# A minibinder against a Bugula neritina fibronectin type-III domain

A phenylalanine on a target loop marked one end of this site. From there the surface ran across strands bearing isoleucines and threonines to an acidic edge. The target was a fibronectin type-III domain-containing protein from Bugula neritina, and the starting binder was a helical chain of 77 residues. All structures and outcomes here were computed, and none was verified by experiment.

Target sequence: MHSFSYAPNSPDGLTVHTRTSTSVTISWSPVVYTDKIYSIQQYQVTCITTNNTFNDSVTVNSVSYYNTPDSSTTSLTIESLYSQVEYICTVKALLSKNEFGESSREVVSGLSL

Starting binder: SAVLARARRRLRALLRQMLRRMLQFVNQQQRQQQQQQQQDQRRGAQLSEETRRAFREILRDFRRQARAVLAAAAAQQ

The predicted pose of the binder on its target:
């Protein structure tokens, strides 16, 4: 097992560009990372919400992961969202050899009707 | 109406706090699962139960606070 000598910075510059009734578009700044063993392969957006947050029947289970196709992609449009709930998301770099960097600060999707 | 608007704003803030706590826990668990994949997979059920327990506690805190906000709004009518 090899550990990297310097972990990549967490992504920053997270911005929510649009929130529609079924989608949100999130972008972030590319992470600059140079290492001899590991390289950034892609980014992963992790989002959470609940199914129903104001009723006694609330179940907590809506954690979703969305991967970019490559490391040059720094924006994602996440589809099939519920229209009346906020999503909170973070982004992290995924590295080679199944390693990953630290998660970004959270961003809030906002509400849509 | 002003009372209801303030209550809705407070509830939305509480909901965001709850979701942030849950997301932070999920991200921490992902790190722990990465480390555990090198050692032992027998703890899969424990990890699921640990997540469920954490979410129940966080949800319980949210419900308590939300009920207090709603009770205060009702008393102002």
């Amino acid at each position: 097992m090899h550990s990297f000598s310097y972990a990549p910075n967490s992504p920053d510059g997270l911005t929510v560009h649009t929130r529609t009734s079924t989608s949100v578009t999130i972008s972030w700044s590319p992470v600059v990372y140079t290492d001899k063993i590991y390289s950034i392969q892609q980014y992963q957006v992790t989002c959470i919400t609940t199914n129903n947050t104001f009723n006694d029947s609330v179940t907590v289970n809506s954690v979703s992961y969305y991967n970019t196709p490559d490391s040059s992609t720094t924006s994602l449009t996440i589809e099939s969202l519920y229209s009346q709930v906020e999503y909170i998301c973070t982004v992290k770099a995924l590295l080679s050899k199944n390693e990953f960097g630290e998660s970004s600060r959270e961003v809030v999707s906002g509400l849509s009707l | 109406s002003a009372v209801l608007a303030r209550a809705r704003r407070r509830l939305r803030a509480l909901l965001r706090q709850m979701l942030r706590r849950m997301l932070q826990f999920v991200n921490q668990q992902q790190r722990q699962q990465q480390q555990q994949q090198q050692q032992d997979q027998r703890r899969g059920a424990q990890l699921s139960e640990e997540t469920r327990r954490a979410f129940r506690e966080i949800l319980r805190d949210f419900r308590r606070q939300a009920r207090a906000v709603l009770a205060a709004a009702a008393a102002q009518q």

Each variant was compared with the template, meaning the best design up to that point. All mutations were in the binder.

## The Phe100 loop and the third helix

The first variant combined Arg31Met, Leu59Ile and Arg67Lys. Arg31 had lain against target Phe100, hydrogen-bonded to the loop backbone and paired with Glu102. Leu59 had touched target Val58, and Arg67 had grazed Asp56. Predicted binding stayed about where it was, and the template was kept. Met31 retained only the Phe100 contact, Ile59 made glancing contacts and Lys67 none that lasted, suggesting that Arg31's polar bonds were dispensable.

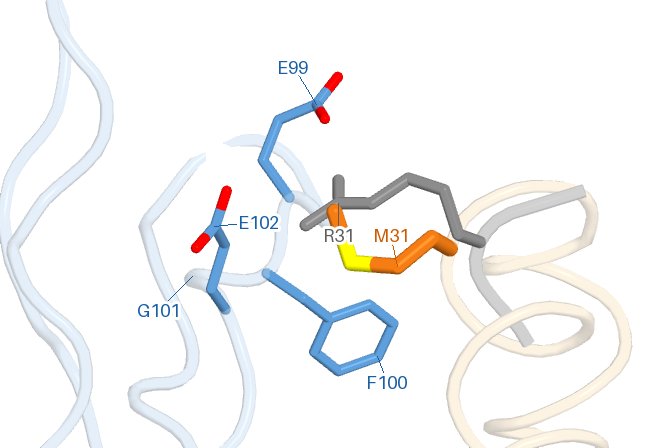
Arg31Met beside target Glu99 to Glu102, with the old side chain gray, the new one orange and target residues blue. These views use one predicted model apiece and draw its polar contacts as dashes; the description keeps to bonds found in a majority of the models.

Leu59Arg alone replaced the leucine resting on target Val58. According to the prediction, it bound much as the template did, and it was not adopted. Arg59 reached target Thr59 and hydrogen-bonded to Asn61, while binder Met22 and Phe55 lost Val60, perhaps an even trade.

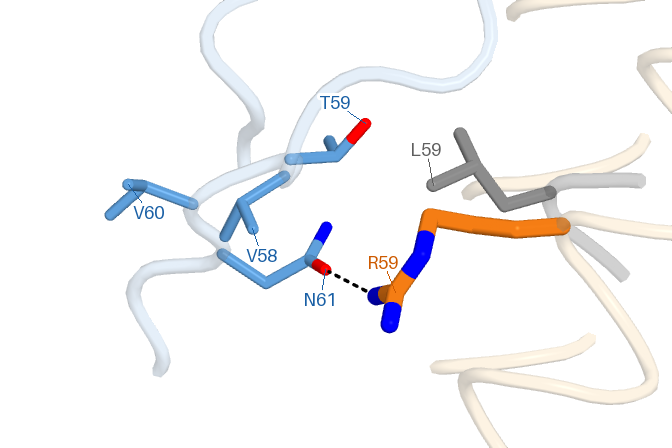
Leu59Arg with target Val58, Thr59, Val60 and Asn61.

## The isoleucine patch and its borders

Leu19Gln, Gln24Gly and Gln34Arg came together. Leu19 had sat on target Ile48, Thr49 and Ile88, Gln24 had hydrogen-bonded to Glu106, and Gln34 had met Asn98 and Phe100. In a word, the prediction was worse. No reliable pose emerged. A polar group on the isoleucines or a glycine within the helix could each have been responsible.

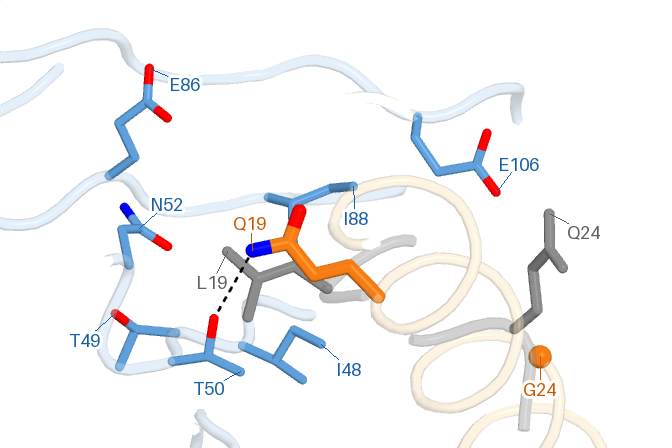
Leu19Gln and Gln24Gly near target Ile48, Ile88 and Glu106.

Leu15Pro and Arg16Lys altered a leucine touching target Thr53 and an arginine that paired with Glu86 and leaned on Val108. This variant was predicted to associate far less readily than the template, and the model could not place it confidently. Lysine preserved the charge, so the helix-breaking proline was the likelier cause, though it was not tested alone.

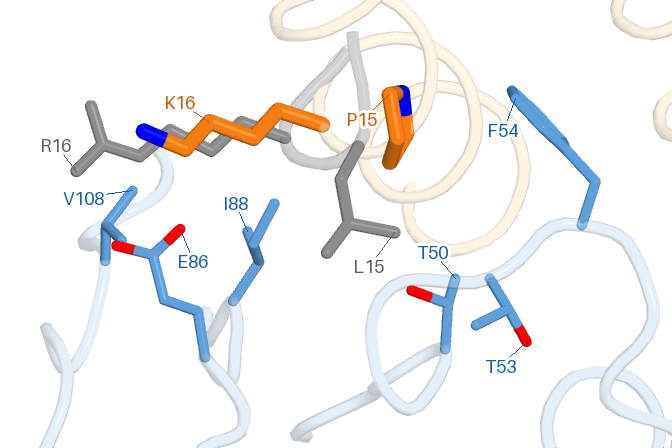
Leu15Pro and Arg16Lys near target Thr53, Glu86 and Val108.

Leu23Ala shortened a side chain nestled among target Thr46, Ile48, Ile88, Cys89 and Thr90. Predicted binding got worse. Alanine only brushed the isoleucines, and new contacts from binder Val26 and Asn27 did not compensate. The patch apparently needed a larger nonpolar group.

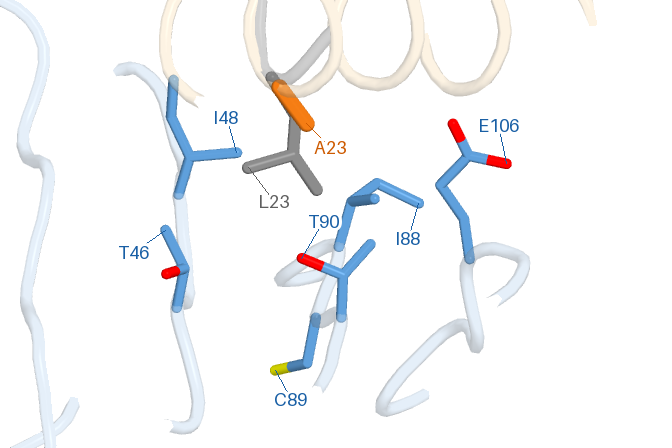
Leu23Ala among target Thr46, Ile48, Ile88, Cys89 and Thr90.

Met18Ile and Arg63Ala changed a methionine that skimmed target Thr50 and an arginine bonded to the Asp56 backbone. The model had this variant binding worse than the template. Without a dependable pose, there were no contacts to explain the decline.

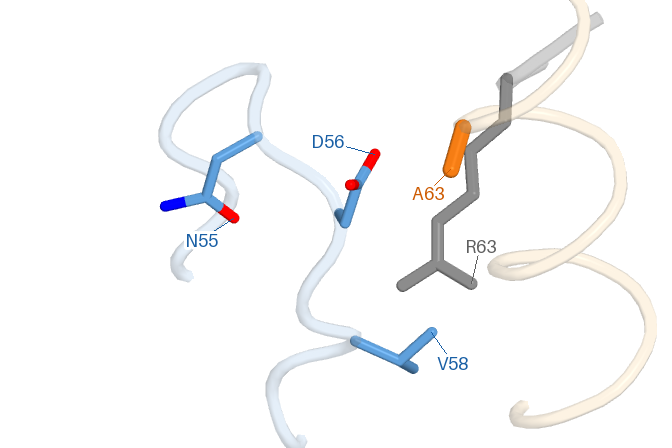
Arg63Ala near target Asn55, Asp56 and Val58.

Leu15His and Arg20Glu replaced the contact with target Thr53 and an arginine lying across Ile88 and Glu106. The computed verdict was again worse, with the pose uncertain. Glu20 may have been repelled by target Glu106, although the histidine could also have contributed.

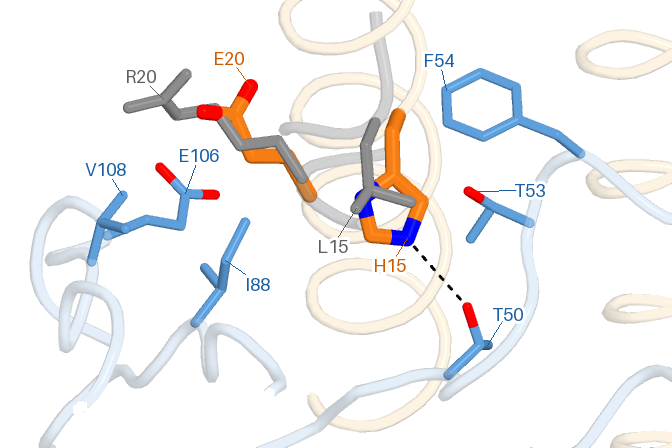
Arg20Glu and Leu15His near target Thr53, Ile88 and Glu106.

Met22Arg was paired with Gln30Leu. Met22 had covered target Ile48 and Val60, while Gln30 had hydrogen-bonded to Gln44 and Lys92 and touched Phe100. Association was predicted to be far weaker than the template's, and no arrangement was convincing. A bulky charge beside Ile48 and a leucine unable to bond with Lys92 were both plausible costs.

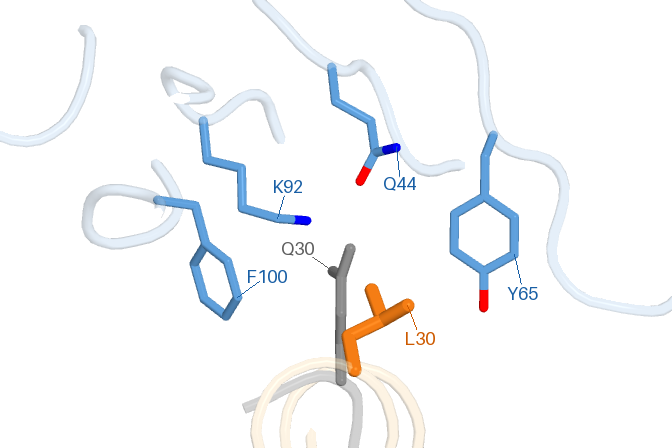
Gln30Leu among target Gln44, Tyr65, Lys92 and Phe100.

Next came Leu19Phe, Phe55Tyr and Arg63Met. Leu19 and Phe55 had shared target Ile48, and Arg63 had held the Asp56 backbone. Predicted binding became far worse, leaving no trustworthy pose. The added bulk may have crowded the patch, but the mutations could not be separated.

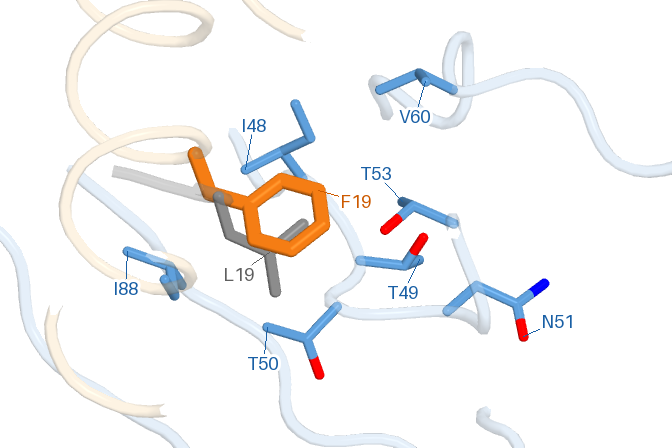
Leu19Phe near target Ile48, Thr49, Thr50 and Ile88.

Arg16Gln and Leu23Glu removed the arginine paired with target Glu86 and the leucine between Ile48 and Ile88. By the prediction, this variant bound far worse than the template, and its position was unresolved. Burying a carboxylate was probably expensive, and the lost salt bridge may have added to the cost.

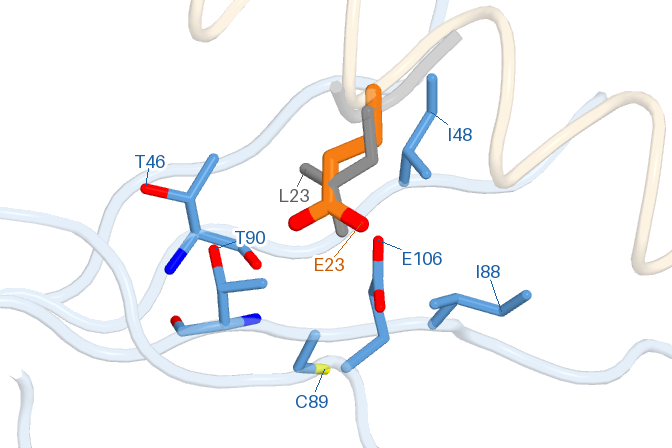
Leu23Glu laid onto the earlier design's pose, with target Ile48, Ile88 and Thr90.

## The strand face from Lys92 to Ile48

Gln30Phe put a ring in place of the amide bonded to target Gln44 and Lys92. The prediction was, in short, neutral, so the template stayed. Phe30 rested against target Gln44 and Phe100, while binder Arg31 lost its bonds to the loop backbone. Aromatic packing may have offset the missing hydrogen bonds.

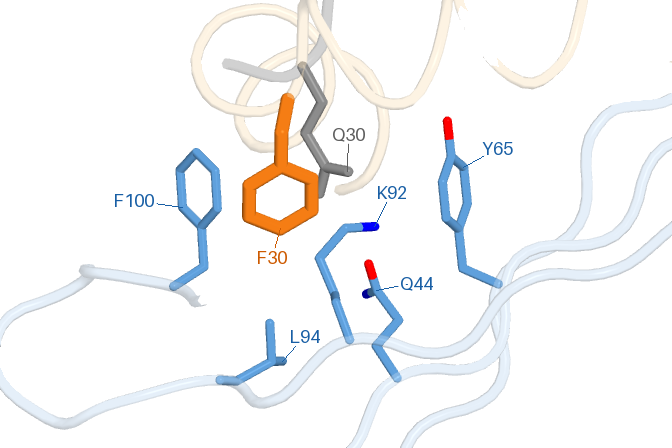
Gln30Phe with target Gln44, Lys92 and Phe100.

Leu23Lys placed a positive charge where leucine had spanned target Ile48, Ile88 and Thr90. The variant was expected to associate far less readily than the template, and yielded no credible pose. Together with the alanine and glutamate variants, it suggested that this position needed both bulk and a nonpolar surface.

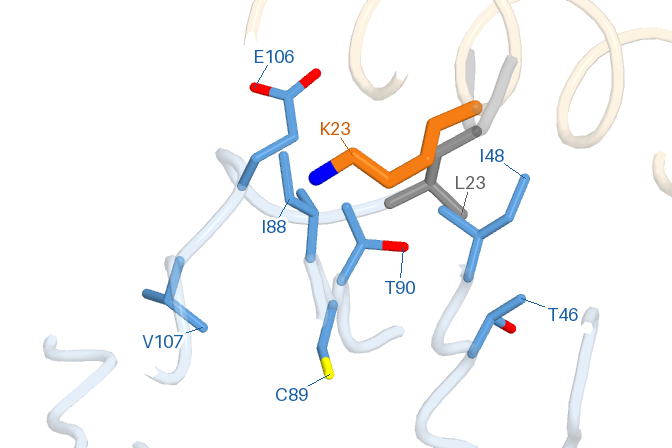
Leu23Lys laid onto the earlier design's pose, with target Ile48, Ile88 and Thr90.

## The Asn98 turn and its neighbors

Gln34Gly removed a binder loop side chain that had bonded to the backbone of target Asn98 and touched Phe100. Predicted binding improved, and this variant became the template. Gly34 scarcely met either residue, while binder Arg16 gained target Ile88 and Asn27 settled against Ser103. The contacts offered no clear explanation, though glycine may have eased the turn after the first helix.

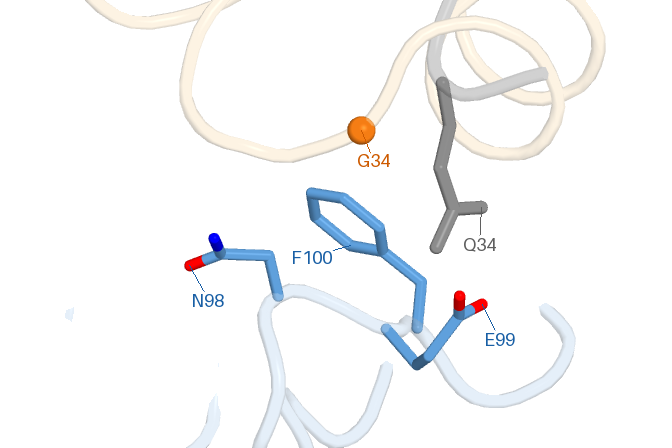
Gln34Gly beside target Asn98, Glu99 and Phe100.

Met22Gln and Gln30Asp changed the methionine on target Ile48 and Val60 and the glutamine bonded to Gln44 and Lys92. The prediction had this variant binding better than the template, and both mutations were carried forward. Gln22 kept Ile48 and hydrogen-bonded to target Asn61, Asp30 formed a salt bridge with Lys92, and binder Gln35 gained Leu94 and the Leu95 backbone. Both new side chains seemed to suit their polar neighbors, but neither could be credited alone.

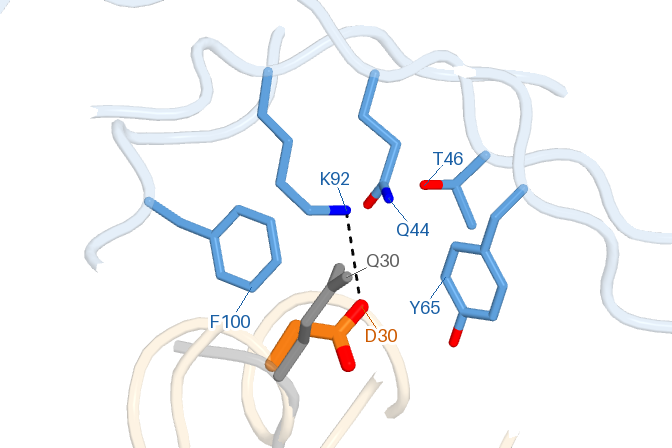
Gln30Asp among target Gln44, Tyr65, Lys92 and Phe100.

Asp30Leu, Gln35Val and Arg63Tyr followed. Asp30 had paired with target Lys92, Gln35 had packed and hydrogen-bonded along the stretch from Leu94 to Phe100, and Arg63 had met Asn55 and Asp56. The predicted result was far worse, and the pose shifted. Leu30 moved to target Tyr65, Val35 made only faint contacts, and Tyr63 bonded to Thr59. Losing the salt bridge and the glutamine's bonds together probably loosened this end.

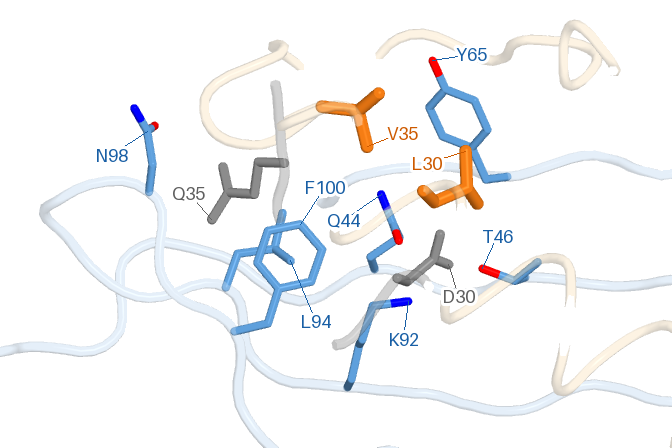
Gln35Val and Asp30Leu near target Tyr65, Lys92, Asn98 and Phe100.

## The Asp56 loop and outlying positions

Asp40Gln, Leu59Gly and Arg63Asn were combined. Asp40 had lacked a steady partner, Leu59 now lay on target Thr59, and Arg63 met Asn55 and Asp56. This variant was predicted to associate more readily than the template and replaced it. Gln40 and Gly59 had no lasting contacts, and Asn63 only skimmed the target loop. Binder Leu15 moved from Thr53 to Thr50, and Gln35 and Gln36 gained backbone bonds to target Asn98. The binder may have reseated, but no single mutation accounted for the gain.

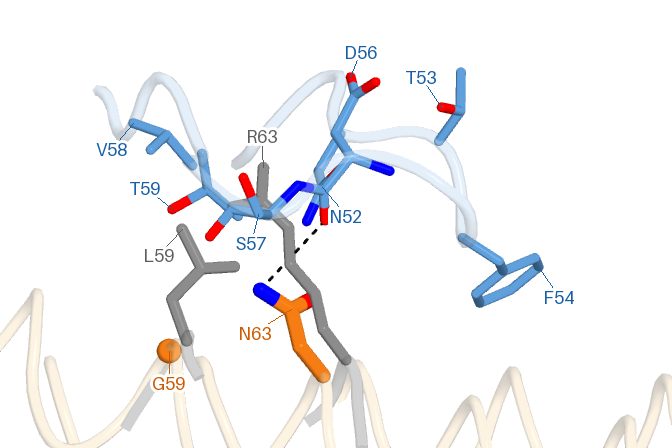
Arg63Asn and Leu59Gly near target Asn52, Asp56, Val58 and Thr59.

Gln28Glu and Ala45Pro changed residues with no steady target contact. Predicted binding worsened, and the template was kept. Neither replacement engaged the target, yet binder Asp30 lost its packing on Lys92 and Arg31 lost Phe100. The effect was presumably indirect, through charge or loop shape.

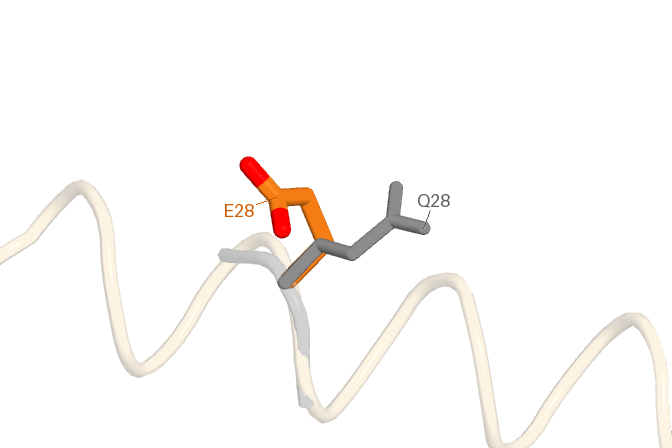
Gln28Glu, with no target residue close enough to be drawn.

## The whole interface

The best design carried Met22Gln, Gln30Asp, Gln34Gly, Asp40Gln, Leu59Gly and Arg63Asn. It was predicted to bind far better than the starting binder, with a confidently modelled interface.

Final binder: SAVLARARRRLRALLRQMLRRQLQFVNQQDRQQGQQQQQQQRRGAQLSEETRRAFREIGRDFNRQARAVLAAAAAQQ

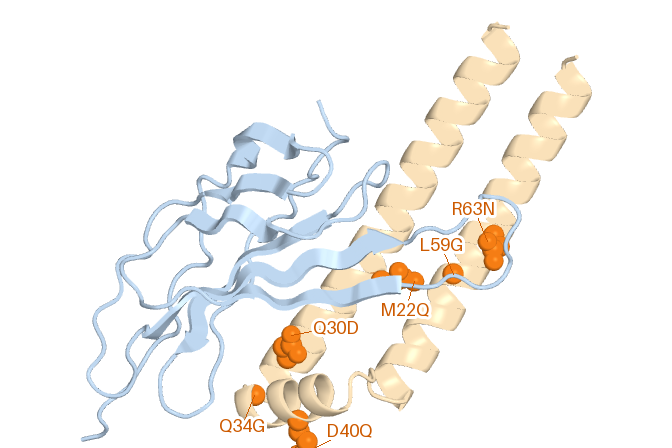
The final complex, with the target pale blue, the binder pale orange and side chains that differ from the start as orange spheres.

The predictions favored a continuous first helix laying Leu19 and Leu23 on target Ile48 and Ile88, with binder Phe55 alongside. The evidence was firmest at position 23, where both alanine and lysine did worse on their own. Around this core, the favored design placed Arg12 and Arg16 against target Glu86, Arg20 and Gln24 against Glu106, and Asn27 against Thr90, Lys92 and Ser103.

Toward target Phe100, the predictions favored a flexible Gly34 and, on evidence from combined mutations, Gln22 for target Asn61, Asp30 for Lys92 and Gln35 for the Asn98 loop. Binder position 59 tolerated very different side chains, and position 63 did not require arginine.

The predictions argued against shrinking or charging Leu23. Less certainly, they disfavored proline in the first helix, glutamine or phenylalanine at 19, an acid at 20 and leucine at 30.